Scientist: What surface does this minibinder cover on its target, a transcriptional repressor from Verrucomicrobiota?

The target is: MSTNFMPAKKHSCCDGHTHHDRGALSDWNDRLQSSGYKLTKPRLAVLKYLHQQVNPTTNRQIYSEISGECDMASIYRTIHLLLKINMVQQFDFGDGVARYELMSTEGDNHHHHMICTECSTVVEVNHCFPKSLTETLAKHTGFKKITHNLEFFGMCPCCQ

The starting binder is: SPRAELRRVIRELRRALLRPLGIRVRLGPDPDAEEPADPDEDPDEVHMTFSMSVEDGARLFSSPRLMRGFERILIRALRRIRRIRRRAAAQ

Predicted starting complex, target first:
Amino acid sequence: MSTNFMPAKKHSCCDGHTHHDRGALSDWNDRLQSSGYKLTKPRLAVLKYLHQQVNPTTNRQIYSEISGECDMASIYRTIHLLLKINMVQQFDFGDGVARYELMSTEGDNHHHHMICTECSTVVEVNHCFPKSLTETLAKHTGFKKITHNLEFFGMCPCCQ
Amino acid sequence: SPRAELRRVIRELRRALLRPLGIRVRLGPDPDAEEPADPDEDPDEVHMTFSMSVEDGARLFSSPRLMRGFERILIRALRRIRRIRRRAAAQ
């Protein structure tokens, strides 16, 4: 598969996962509940905050904005849960600081995103592991369930 | 200790993927993090996040040889991780 990217619409030619791509907050709450988890106060607060953000954010940024609603440990546990059930994606901007963003609710059949190292825009990419990868790993290792996410970094078409 | 063993295995896995393939890996849970334990965490489940440049990804996905090497590295490390987790849970 090639590295052809279509920049997502934002304010100009570089458009990633903006607030336009995220749908209604209630849909995210419903996804969490459908995955078998209760809508606790910290979980609702973190989802609401992430739903409002344009770019991926750090745990410290989340805490600085919602510290009156939950503590840092609750934020860590919530982010870990959301990563586990593929509602949040983790990004590495090459600086070693983990950042998080809600995964799109519209037609997202892939766990594959690229972060532009110049403008921080997130775009979709068409790179996939073979569909049998997790089955092969589970068979040869004995794990009952193996899940994964893919993250890419590079320069988007607008910044090239 | 089981935590120290896990840390060593994960560090070896990170090196084995980064140097030849340019792939960074994170596993949940991270034994180096001060995150509270998830009481629902099943020792027979694992989540992995892989991060790589677009160029390194294109290289990996276009080469069955590199993909098979990637699988072998993961299988070896995951067997070790599961064994350590099961031993710790049995105590």

Colleague: Mainly an exposed strand and the hydrophobic patch beside it. The binder's second strand pairs with target Lys145 through Phe153, while its helices cover target Phe129, Leu133, Leu137 and Phe143. The structures and all effects on binding are computed, not measured.

Scientist: Does Arg24Glu improve the binder's complementarity with the target?

Colleague: No, predicted binding is about the same. This first-strand position trades a salt bridge with target Asp92 for a like-charge pairing, which suggests the bridge contributes little. Arg24 stays.

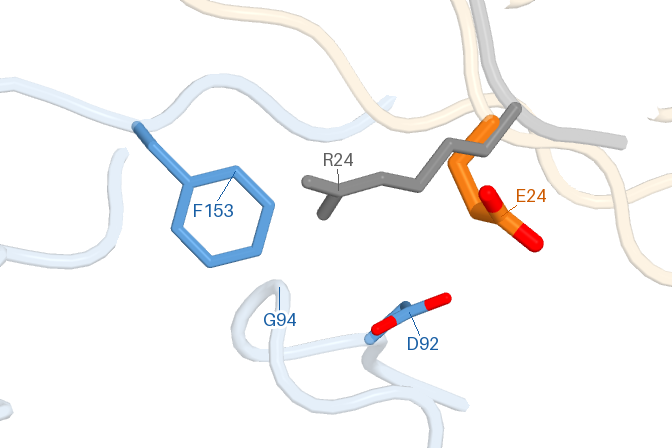
Arg24Glu near target Asp92, Gly94 and Phe153, with the old side chain gray, the new one orange and target residues blue. Here and below, any dashes link polar atoms that lie close in one sampled model; the discussion ignores those that don't recur across predictions.

Scientist: Is Pro36Val something I'd regret ordering?

Colleague: Not really; modelled binding hardly moves. The loop proline rests against target Ala73 and Arg77, whereas valine finds no lasting partner. Contacts shift elsewhere, perhaps compensating, and the variant is set aside.

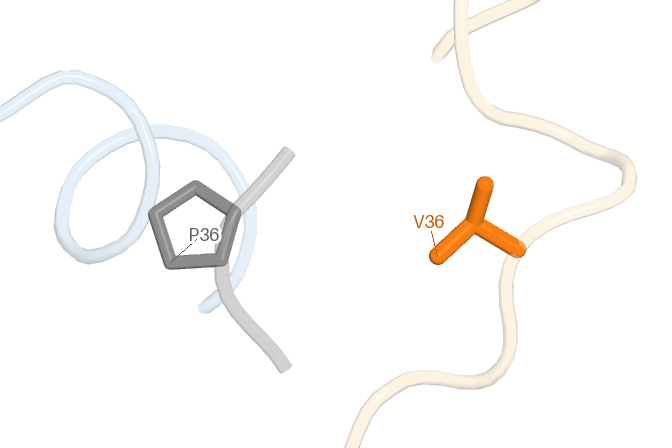
Pro36Val, with the old binder laid onto the new pose and no target residue close enough to draw.

Scientist: Glu45Asp: good idea or bad idea?

Colleague: Neither, really. Predicted binding holds steady. Both acids lie against target Lys145 from the second strand, so the shorter one seems adequate, though it isn't kept.

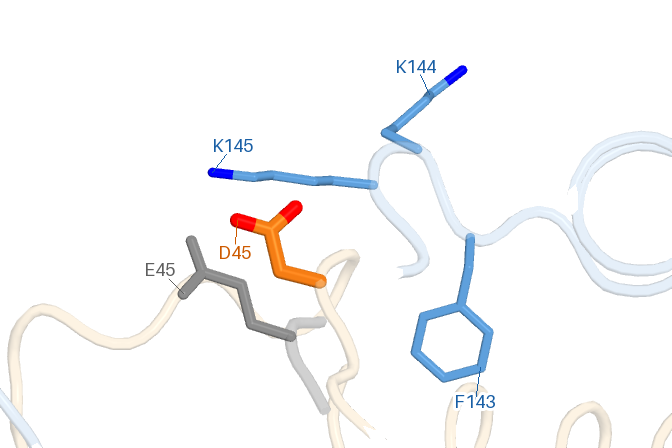
Glu45Asp beside target Phe143, Lys144 and Lys145.

Scientist: Does Ser51Gly make a better fit?

Colleague: No, computed binding is essentially unchanged. This second-strand serine only grazes target Asp92, Glu151 and Phe153, and glycine still brushes the last two. There is apparently little to lose, and serine stays.

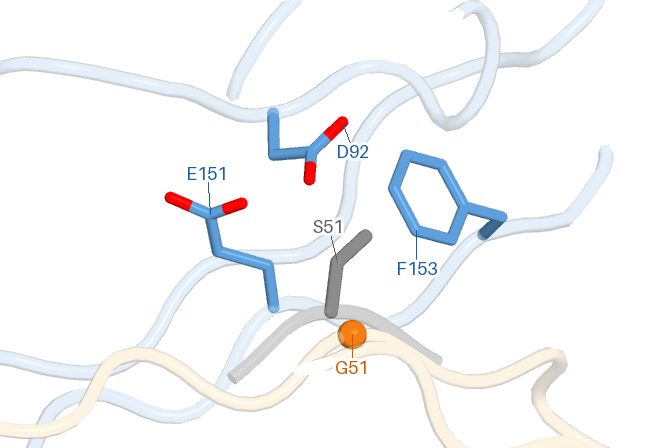
Ser51Gly near target Asp92, Glu151 and Phe153.

Scientist: Would I regret ordering Asp44Val/Glu71Val?

Colleague: Not really; expected binding is similar, so neither is carried forward. Loop residue 44 exchanges backbone hydrogen bonds with target Lys144 and Lys145 for packing against Lys145 and Thr147. Binder Glu45 picks up those backbone partners, possibly offsetting the loss. In the third helix, Val71 only skims target Leu133, which glutamate packs against.

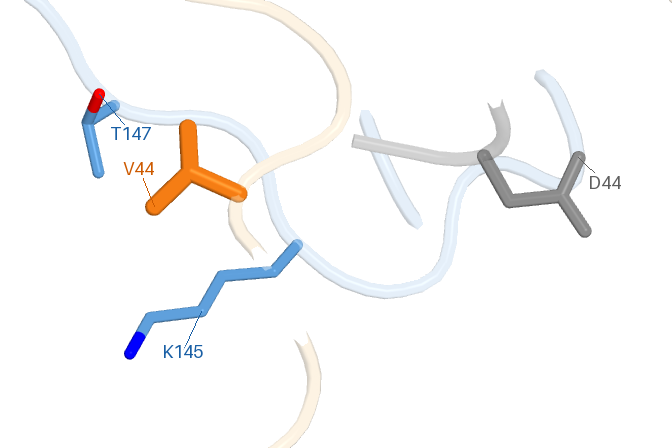
Asp44Val near target Lys145 and Thr147, with the old binder laid onto the new pose.

Scientist: Is Val46Ile/Leu74Trp a good idea or a bad one?

Colleague: Neither; predicted affinity stays level. Ile46 keeps valine's strand pairing and its contacts with target Phe143 and Ile146. In the third helix, Trp74 retains target Leu137 and also reaches Phe129 and His148. The extra bulk fits without evident benefit, and the pair is dropped.

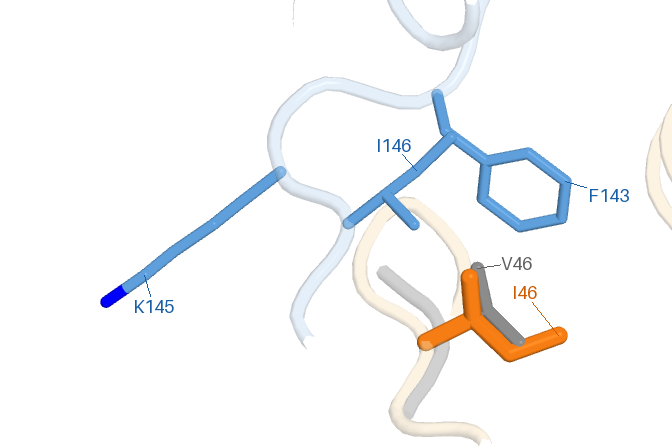
Val46Ile beside target Phe143, Lys145 and Ile146.

Scientist: Does Arg24Gly/Phe50Glu improve complementarity?

Colleague: No, predicted binding worsens. Gly24 loses the bridge to target Asp92. On the second strand, Glu50 still meets target Phe129 and His148 but loses Leu150, and binder His47 sheds contacts too. Placing a charge in a hydrophobic patch is a likely cause, though this variant doesn't isolate it. The starting sequence stands.

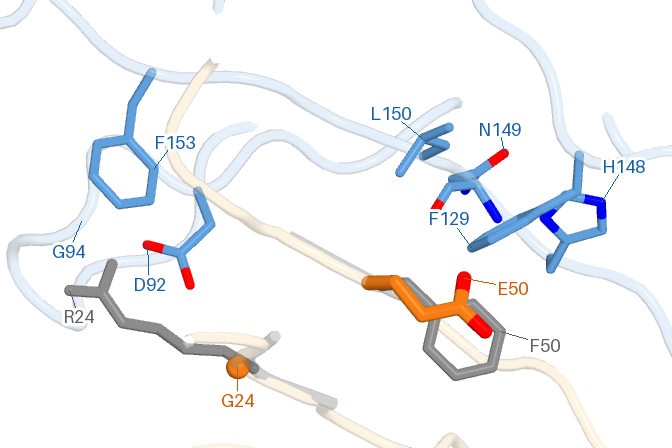
Arg24Gly/Phe50Glu with target Asp92, Phe129, His148 and Leu150.

Scientist: Would ordering Arg24Asn/Glu41Arg/Met67Ile be cause for regret?

Colleague: Not really; modelled binding is comparable. Residue 24 loses target Asp92, loop residue 41 its faint touch on target His80 and Lys84, and third-helix residue 67 its packing against target Phe129 and Pro130. Binder Arg26 takes over the salt bridge, which may compensate in part. None is retained.

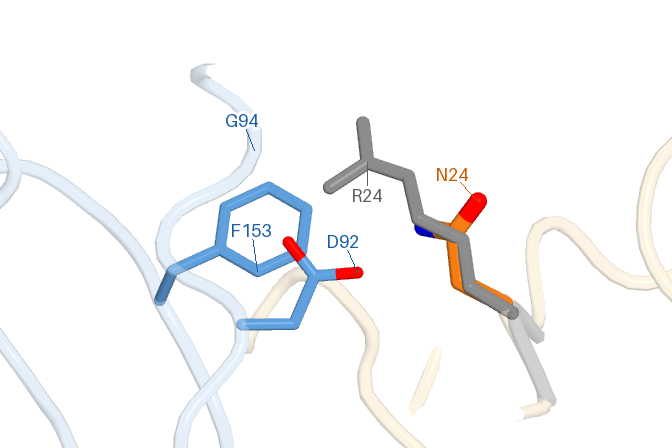
Arg24Asn near target Asp92, Gly94 and Phe153.

Scientist: Asp40Val/Glu41Gln/Arg85Lys: good or bad for binding?

Colleague: Neither, by the prediction. The two loop acids give up only glancing contacts around target Lys84, and third-helix residue 85 just brushes target Phe143 either way. These positions look peripheral here, and the starting binder remains the best design so far.

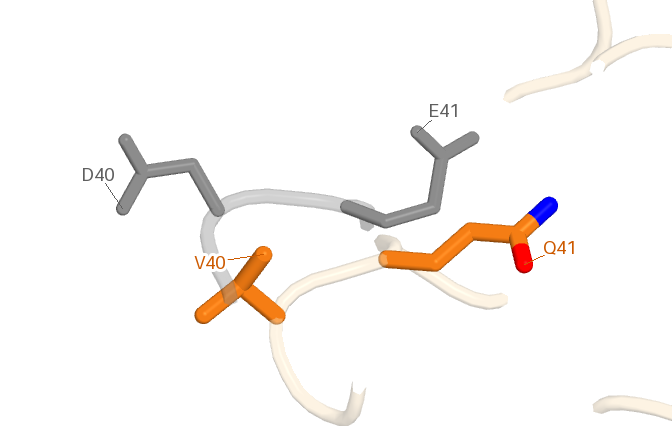
Asp40Val/Glu41Gln, with the old binder laid onto the new pose and no target residue near enough to draw.

Scientist: Does Glu45Thr/Glu71Phe suit the interface better?

Colleague: No, computed binding is much the same. Thr45 still lies against target Lys145, and Phe71 against target Leu133. Neither position seems to need its negative charge, but neither substitution is adopted.

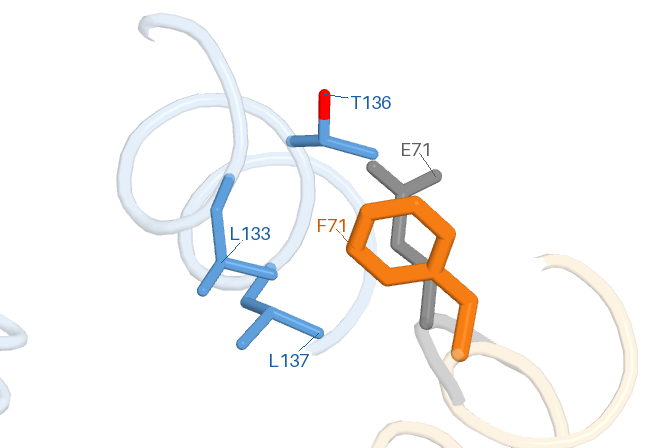
Glu71Phe beside target Leu133, Thr136 and Leu137.

Scientist: Is Asp32Tyr/Ala33Gly/Thr49Gln an order I'd regret?

Colleague: No, it improves predicted binding and becomes the best design so far. Loop residues 32 and 33 have no stable target contact before or after. On the second strand, residue 49 moves from target Asn149 and Glu151 to Leu83, while binder Pro29 and Pro31 settle against target Tyr76. Glutamine's longer reach or a reshaped loop could help, but the credit can't be divided.

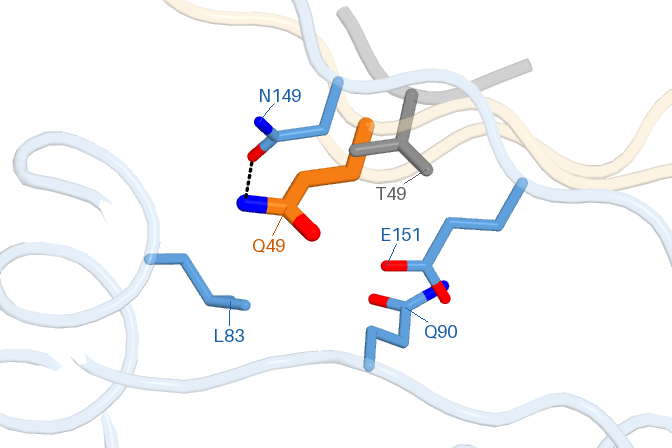
Thr49Gln among target Leu83, Gln90, Asn149 and Glu151.

Scientist: On that new background, is Phe50Ile a good idea?

Colleague: Bad idea; predicted binding drops, so Phe50 stays. Isoleucine preserves the backbone pairing and contact with target Phe129, but touches target Leu150 instead of His148. Binder Pro29 and Pro31 also leave target Tyr76. Hydrophobicity alone seems insufficient, and a flat aromatic ring may fill this site better.

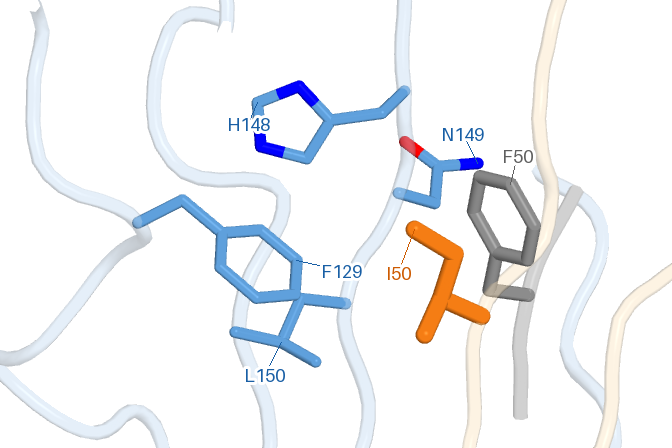
Phe50Ile among target Phe129, His148, Asn149 and Leu150.

Scientist: Does Pro29Arg/Phe50Gln/Phe70Tyr improve complementarity?

Colleague: No, modelled binding worsens, and the variant is discarded. Arg29 loses the loop proline's packing against target Tyr76, Arg77 and His80. Gln50 hydrogen-bonds to target His148, but both it and third-helix Tyr70 lose target Phe129. Reduced nonpolar packing is a plausible cause, with no single substitution clearly responsible.

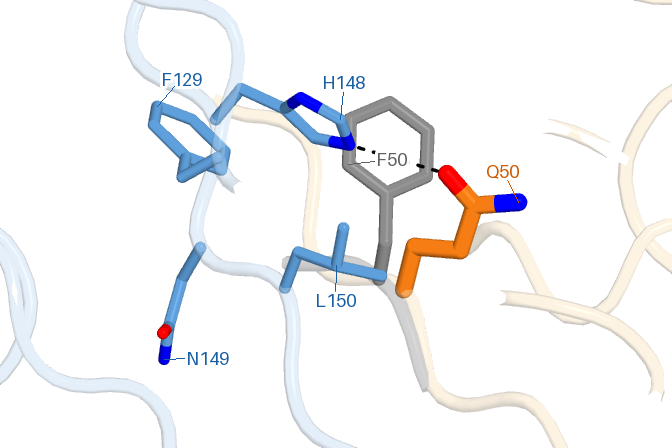
Phe50Gln among target Phe129, His148, Asn149 and Leu150.

Scientist: Would I be sorry to order Ala16Thr/Arg26Asn?

Colleague: No, expected binding improves, and both are carried forward. First-helix residue 16 has no lasting target contact in either form, and Asn26 gives up the first-strand arginine's hydrogen bond to target Tyr100. Binder His47 and Gln49 gain packing against target Asn149, while contacts with target Phe5 disappear. These changes don't clearly explain the gain.

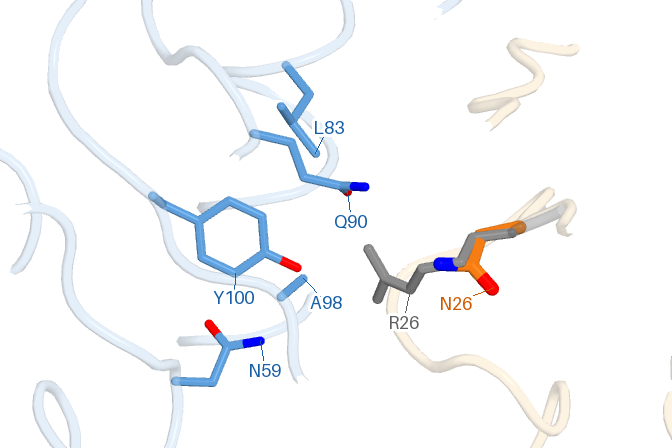
Arg26Asn near target Leu83, Gln90, Ala98 and Tyr100.

Scientist: Pro36Gly: good idea or bad idea?

Colleague: Good idea; predicted affinity rises, making this the best design so far. In this background the proline has no steady partner, whereas the glycine backbone hydrogen-bonds to target Arg77. The backbones of binder Leu27 and His47 also gain bonds to target His80. Glycine's flexibility may let the loop settle in a way valine's branched side chain doesn't, although valine appears in a different background.

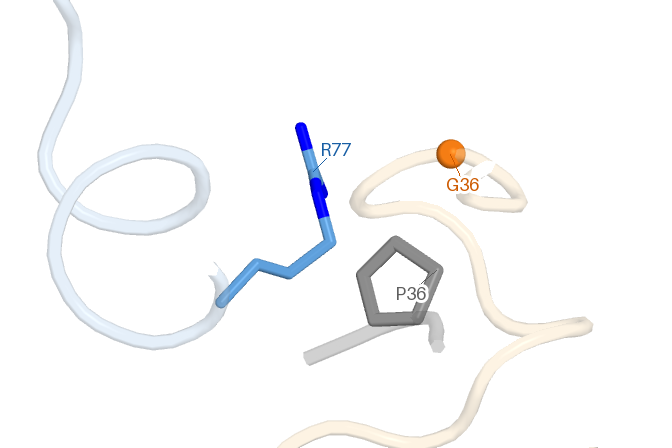
Pro36Gly near target Arg77, with the old binder laid onto the new pose.

Scientist: Does Glu45Arg improve the match with the target?

Colleague: No, predicted binding is far worse, so Glu45 stays. Glutamate lies against target Lys144 and Lys145, while arginine brings a positive charge next to Lys145. Binder Leu27 and Pro29 also lose contacts with the target helix. Since aspartate and threonine are tolerated in the starting background, repulsion is a likelier explanation than loss of the acid.

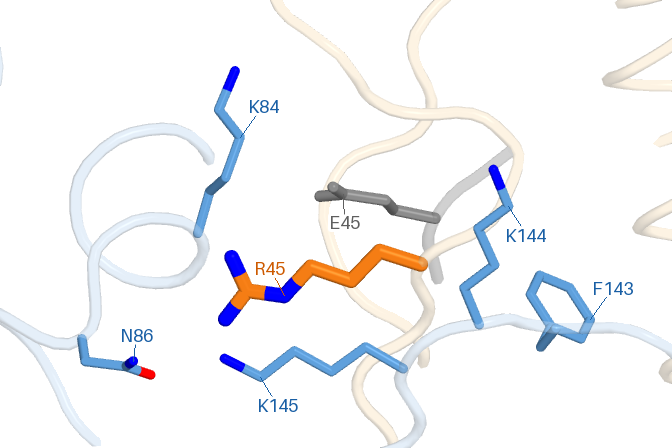
Glu45Arg near target Lys84, Lys144 and Lys145.

Scientist: Which design is best overall?

Colleague: The one carrying Ala16Thr/Arg26Asn/Asp32Tyr/Ala33Gly/Pro36Gly/Thr49Gln. Its predicted binding is far better than the starting binder's, and its interface is modelled with confidence.

Its sequence is: SPRAELRRVIRELRRTLLRPLGIRVNLGPDPYGEEGADPDEDPDEVHMQFSMSVEDGARLFSSPRLMRGFERILIRALRRIRRIRRRAAAQ

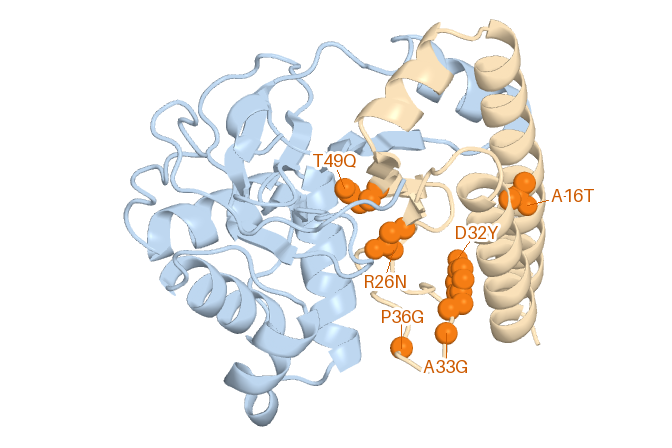
The final complex, with the target pale blue, the binder pale orange and side chains that differ from the start as orange spheres.

Scientist: So what does this target want from a binder?

Colleague: The predictions favor a strand that pairs with the target's edge through the backbones of binder Val46, Met48, Phe50 and Met52. At position 50 they favor phenylalanine, facing target Phe129 and His148; every variant replacing it fares worse. Around that strand, binder Phe61 and Phe70 cover target Phe129, and binder Leu74, Ile75 and Leu78 cover target Leu137, Thr141 and Phe143. Nonpolar side chains suit this patch, though variants with larger rings at binder positions 71 or 74 gain nothing.

Toward the target helix bearing Tyr76, Arg77, His80 and Leu83, the favored binder has Pro29 for packing, Gly36 for a backbone hydrogen bond, and Gln49, whose benefit is seen only alongside other substitutions. Binder position 45 accepts an acidic or small polar side chain. The things to avoid, by these predictions, are losing the aromatic ring at binder position 50 and, above all, placing a positive charge at position 45 beside target Lys145.